# Side-chain changes in a minibinder against a four-helix bundle

The binder covers a helical surface of its target, a four-helix bundle protein from Candidatus Magasanikbacteria (possibly one domain of it). On this surface, aromatic and methionine side chains lie among charged ones. The 74-residue binder meets it with two helices and the loop between them. All structures and binding outcomes described here are computed, not measured.

Target sequence: MDILQKPLMQRADQLAHAVYDILPSFPAEEKFGIVSQIRRAVISIPSNIIEGYARTKSGTFVYHLEVSYGSLMELKYQLFFSCKRGYISALEYQRCWNLMDEVGRMLWKSIDTMKSKRT

Starting binder: KKEVKVEFEGKERTLDEMLELVKKKLKEKEKFHGNKEAYELFNKLMPAAFKAHQNPTEENVKELARAFEEYMSA

The predicted pose of the binder on its target:
């Protein structure tokens, strides 16, 4: 029962903090626009990982991980758009991308492993 | 200061037009469900878009167009 110590959760938590650290630099006009959307997407990732681990059946586990990676794809685009708008630097974007890529690889590996299991 | 264009879907398109097309296509989240190839192509597409945005050379914009075409085919 060490869900918070699992590598996937640690990386998702690290990503959430890294993204939250850059949000204050966004312009006030985006407070209820893309900033709100980024907050929702980045929190949805660890939240659905936790929900998956809280349910013991493998079918339910995969569903929640798939929801997490959908939110991760949204976040990847939202941060790219933010960089294109000049809201975050290329360095900030690249740092977040590295974390997002790592989380995504872990999510996909977990989903792929569960889907490849035999009867 | 030359605006770089690339042929895509039968039209010449600027980098900004390419990025808007990418944005529209990425809203189709269903593409990723159970589709590892689509996910892997997405992970090539976004770095190519970033590289073209940071340095909009003809080579980088063409690479973005190629990556996006592959992504749409997945």

The target's M73, Y77, F80 and W97 offer nonpolar surface, with E66, E74, K76, K84 and D101 supplying charge. Every change is made in the binder, and each design is compared with its parent, the best design up to that point.

## 1. F32W, K36R and F42P

The predicted affinity conferred by F32W, K36R and F42P trails that of the parent. Originally, the binder's F32 in the loop touches the target's Y69 and M73, while K36 and F42 in the second helix meet W108 and the M73/K76 pair, respectively. The variant cannot be placed reliably. Proline may disrupt the helix, but the individual effects are unresolved.

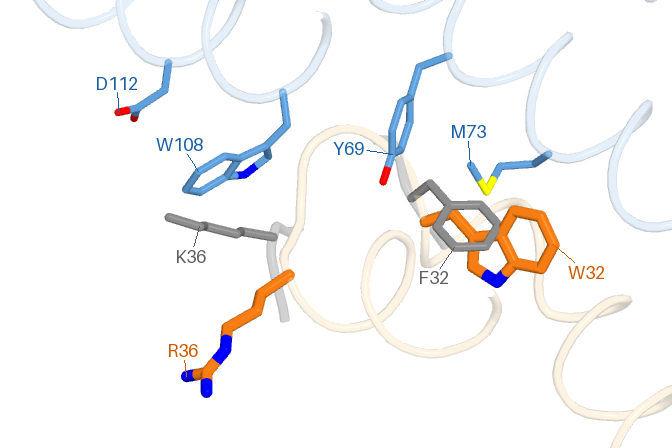
F32W and K36R near the target's Y69, M73, W108 and D112, with old side chains gray, new ones orange and target residues blue. Here and below, any dashes link polar atoms that lie close in one sampled model; the description keeps to bonds found in a majority of the models.

## 2. F32I

Carrying F32I, the binder is expected to attach less firmly. Its position is uncertain, so the new contacts are unknown. Short, branched isoleucine may be a poor substitute for a flat ring against the target's Y69 and M73.

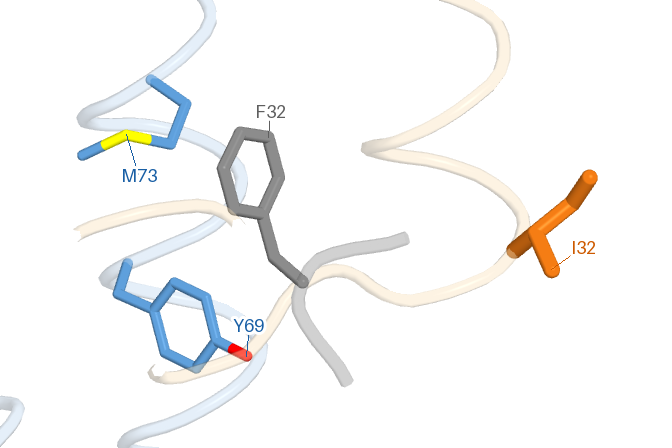
F32I, overlaid on the parent's pose, beside the target's Y69 and M73.

## 3. F50W

For the F50W variant, the modelled interface binds worse. The parent's F50, in the second helix, sits against the target's F80, A90 and Y93. Tryptophan may be too bulky here, although no dependable arrangement emerges to confirm this.

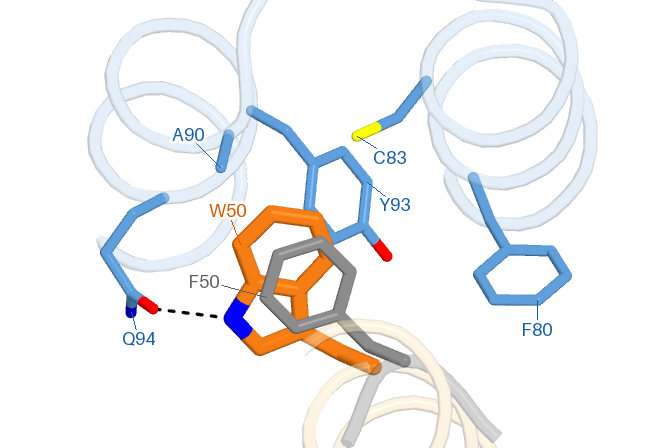
F50W with the target's F80, C83, A90, Y93 and Q94.

## 4. F32L, F42L and F50V

With F32L, F42L and F50V, the predicted affinity declines, and the binding geometry is again uncertain. Interface rings give way to smaller aliphatic groups, which plausibly cover less of the target around M73 and F80. The loss cannot be apportioned among them.

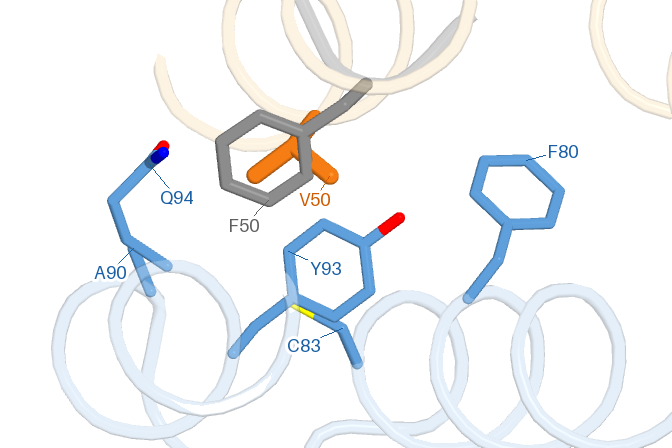
F50V with the target's F80, C83, A90, Y93 and Q94.

## 5. H53N

For predicted binding, H53N is roughly neutral. Asparagine at this second-helix position keeps histidine's contacts with the target's F80 and K84, suggesting that the imidazole ring is dispensable. The binder's K29 loses its salt bridge to E74, and H33 its hydrogen bond to E66, without evident cost. The starting design remains the parent.

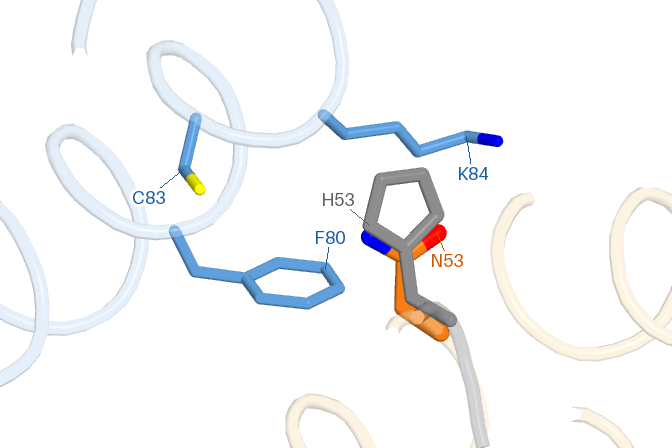
H53N beside the target's F80, C83 and K84.

## 6. L26F, Y39G and H53W

The computed affinity conferred by L26F, Y39G and H53W far exceeds that of the parent. In the first helix, L26 touches only the target's Y77, whereas F26 also reaches M73 and E74. W53 lies against C83 and K84 in place of F80 and K84. Y39G gives up contacts with M73 and W108 and a hydrogen bond to the G104 backbone, leaving glycine to graze Y69. The binder's D16 also loses its salt bridge to K84.

The larger rings may bury more surface, and removing tyrosine may let the helix settle differently, but no single change can take the credit. All three are carried forward.

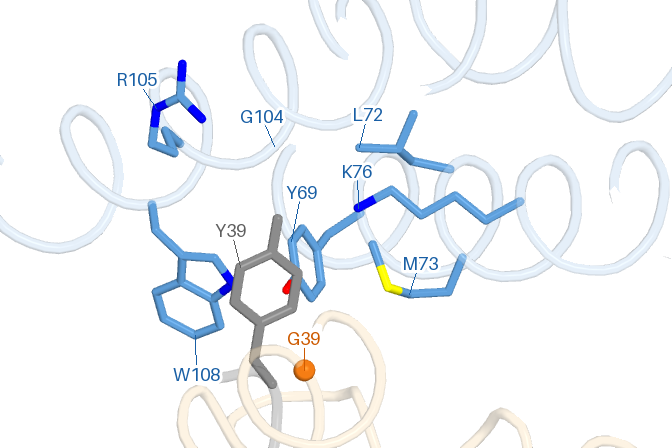
Y39G with the target's Y69, L72, M73, K76, G104, R105 and W108.

## 7. K29M

Carrying K29M, the binder is predicted to hold the target less firmly. This loop residue trades a salt bridge with the target's E74 for contact with M73, and the binder's W53 gains F80. Lost charge pairing may contribute, although the bridge disappears in design 5 without a penalty.

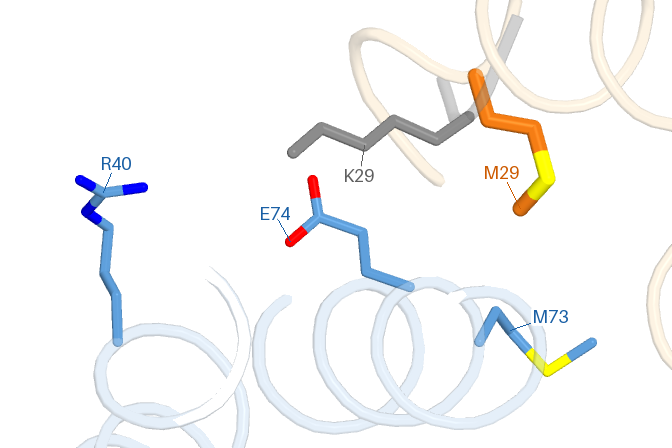
K29M near the target's R40, M73 and E74.

## 8. F42L

For the F42L variant, the interface is computed to bind far worse. Phenylalanine rests against the target's M73, which leucine scarcely reaches. The binder's L19, F26 and A49 also lose contact with K84, E74 and F80, respectively. Reach at position 42 therefore seems to help seat both helices.

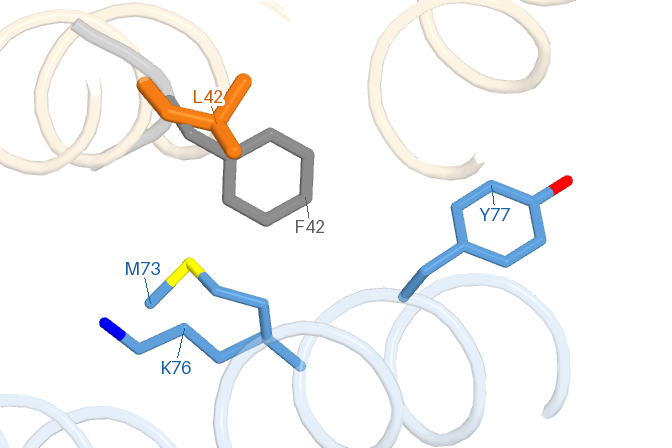
F42L beside the target's M73, K76 and Y77.

## 9. L19Y, G34F and M46F

With L19Y, G34F and M46F, the predicted affinity falls steeply. Position 19, in the first helix, leaves the target's F80 and K84 for Y77. Position 46, in the second, keeps Y77 and W97 but also loses F80. In the loop, F34 presses against E66, Y69 and W108, where glycine makes only marginal contact.

The binder shifts, regaining its D16 salt bridge to K84 but losing those from K29 to E74 and K36 to D112. The added rings may together pull it away from F80, though their separate roles are unknown.

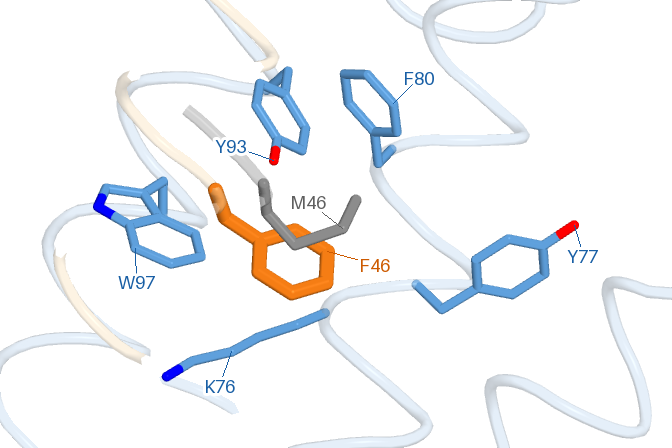
M46F among the target's K76, Y77, F80, Y93 and W97.

## 10. N43E

For modelled binding, N43E is strongly detrimental. In the second helix, N43 hydrogen-bonds to the target's K76. Glutamate forms a salt bridge with that lysine, hydrogen-bonds to Y69 and touches M73, but also brings its negative charge close to D101. Repulsion, together with the cost of stripping water from a carboxylate, probably outweighs the new interactions.

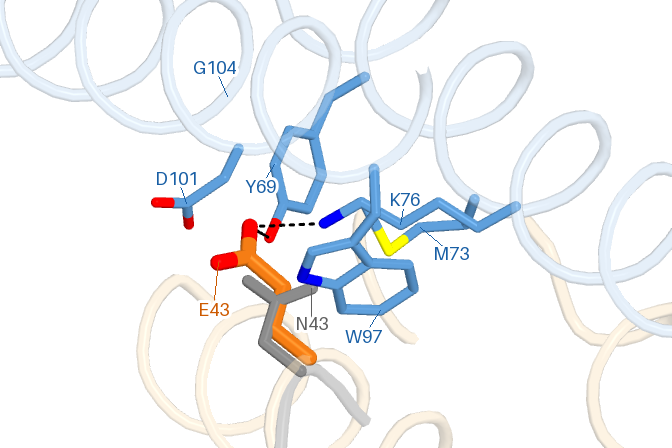
N43E with the target's Y69, M73, K76, W97, D101 and G104.

## 11. P47E

The predicted affinity conferred by P47E exceeds that of the parent. Both proline and glutamate lie against the target's W97, while the binder's V22, H33 and W53 gain contacts with Y77, V67 and F80, respectively. Glutamate restores a backbone NH within the second helix, so the benefit may come from better helix geometry. P47E joins the parent.

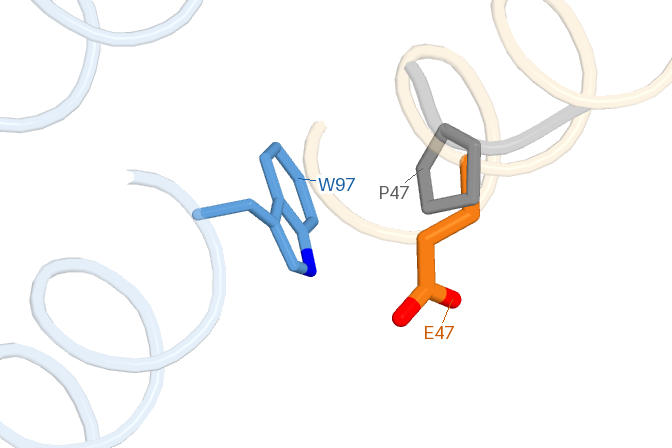
P47E beside the target's W97.

## 12. F42M

Carrying F42M, the binder is expected to attach about as firmly as before. Methionine preserves the contact with the target's M73. Elsewhere, gains and losses appear to balance: the binder's E47 hydrogen-bonds to W97, for example, while W53 leaves F80. Unbranched methionine apparently supplies the reach that leucine lacks. The parent keeps F42.

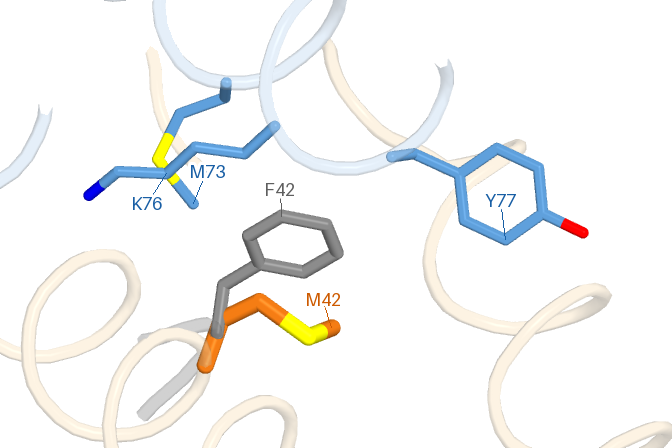
F42M beside the target's M73, K76 and Y77.

## 13. H33L

For the H33L variant, the modelled interface binds essentially no differently. In the loop, histidine touches the target's E66 and V67, and leucine retains only E66. The V67 contact seems to contribute little, and the change is not adopted.

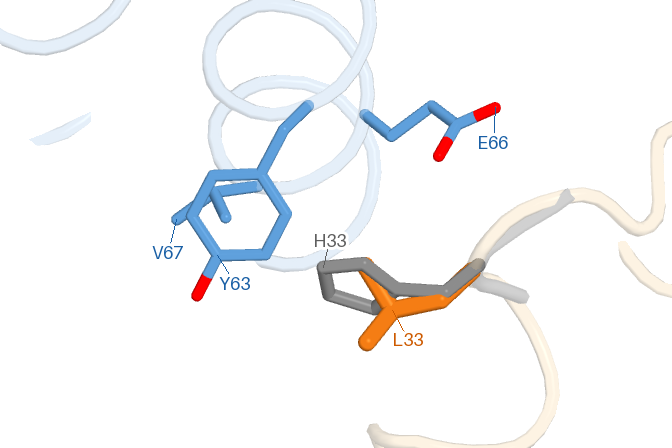
H33L near the target's Y63, E66 and V67.

## 14. F32M, G34K and E47F

With F32M, G34K and E47F, the computed affinity declines sharply. M32 only brushes the target's M73 and loses the contact that phenylalanine makes with Y69. K34 lacks glycine's backbone hydrogen bond to E66, while F47 still meets W97. The binder's K29 and H33 also lose packing against E74 and E66. These losses point toward the loop, but E47F cannot be excluded as a cause.

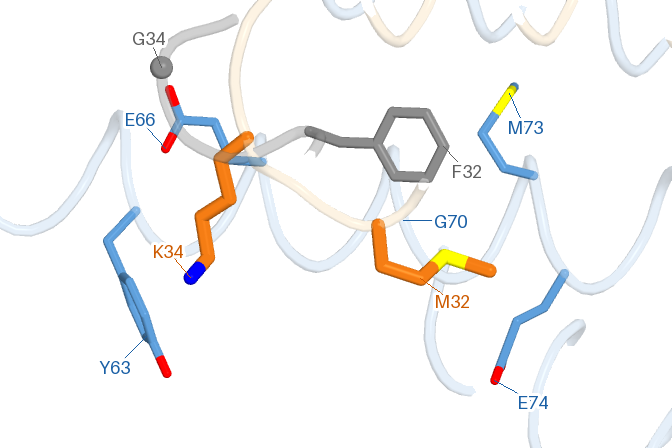
F32M and G34K, with the parent overlaid on the new pose, near the target's Y63, E66, G70, M73 and E74.

## 15. N43P

For predicted binding, N43P is highly detrimental, and no trustworthy placement is found. Proline cannot reproduce asparagine's hydrogen bond to the target's K76, and it probably distorts the second helix as well.

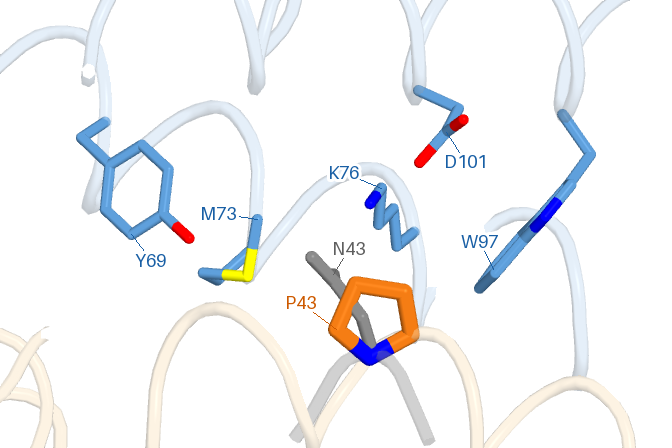
N43P with the target's Y69, M73, K76, W97 and D101.

## 16. N43E

The modelled affinity conferred by N43E, now alongside P47E, trails that of the parent, though by less than in design 10. Glutamate again replaces the hydrogen bond to the target's K76 with a salt bridge, engages Y69 and M73, and approaches D101. The recurrence supports the inference that this site disfavors a negative charge.

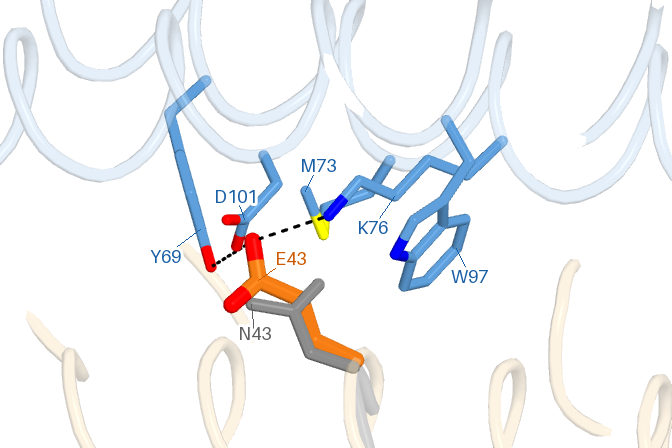
N43E in the P47E background, with the target's Y69, M73, K76, W97 and D101.

## 17. N35L

Carrying N35L, the binder is predicted to attach less firmly. Asparagine in the loop just skims the target's W108, whereas leucine contacts E66, Y69 and W108. However, the binder's K29 loses its salt bridge to E74, and V22 leaves Y77. Leucine may strain the loop, but the contacts alone do not settle the cause.

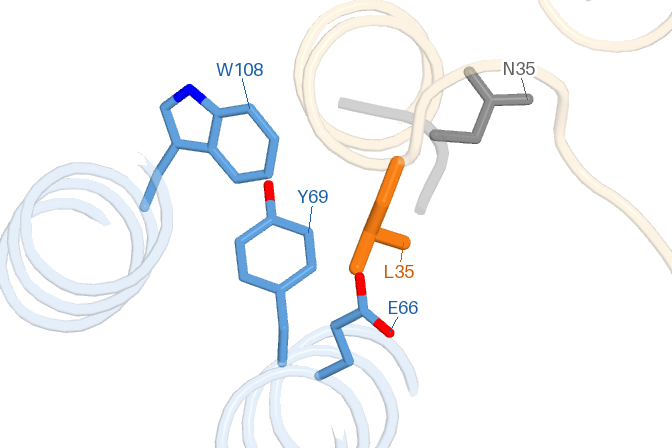
N35L near the target's E66, Y69 and W108.

## 18. A49M

For the A49M variant, the interface is predicted to bind better. In the second helix, alanine touches only the target's F80, whereas methionine spans Y77 and F80, plausibly filling spare room beside these rings. The binder's F32 gains W108, F42 gains K76, and N43 adds a hydrogen bond to D101. The K29 and V22 contacts lost in design 17 disappear here too, so they are unlikely to be essential. A49M is retained.

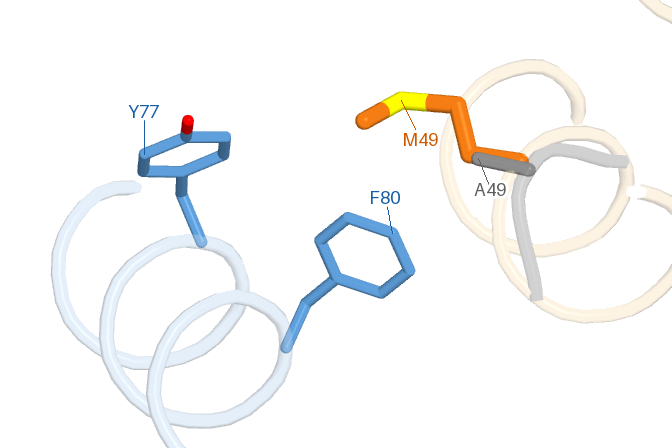
A49M beside the target's Y77 and F80.

## What the target asks of a binder

Design 18 is the best overall, combining L26F, Y39G, P47E, A49M and H53W. Its interface is modelled with confidence, and its predicted binding is far stronger than that of the starting design.

Final binder: KKEVKVEFEGKERTLDEMLELVKKKFKEKEKFHGNKEAGELFNKLMEAMFKAWQNPTEENVKELARAFEEYMSA

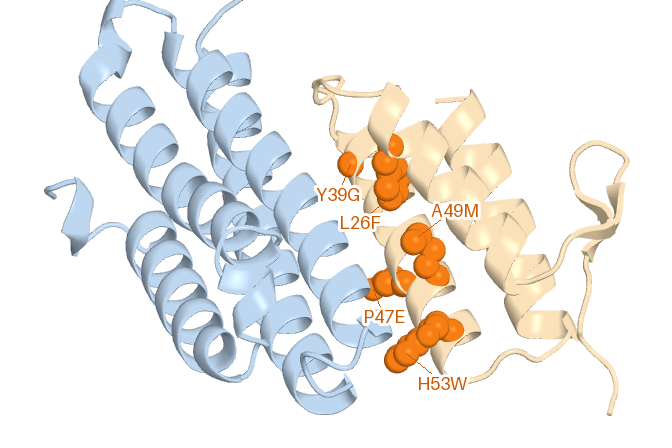
The final complex, with the target pale blue, the binder pale orange and side chains that differ from the start as orange spheres.

The predictions favor broad nonpolar coverage of the target's aromatic surface. The binder's L19, M46, M49, F50 and W53 surround F80, while K23, F26, M46 and M49 meet Y77. Methionine is preferred to alanine at 49, and phenylalanine to tryptophan at 50. F26, G39 and W53 are supported only as a set.

Around the target's M73, the models favor phenylalanine at binder position 32 and a long hydrophobic side chain, phenylalanine or methionine, at 42. Position 43 suits neutral asparagine, which can hydrogen-bond to both K76 and D101. At 47, beside W97, glutamate is preferred to proline.

The predictions argue against proline at 43, a negative charge near the target's D101, and shorter, branched replacements for F32 or F42. They also favor keeping the binder's K29 over methionine and N35 over leucine, since new hydrophobic contacts from these loop positions come with weaker computed binding.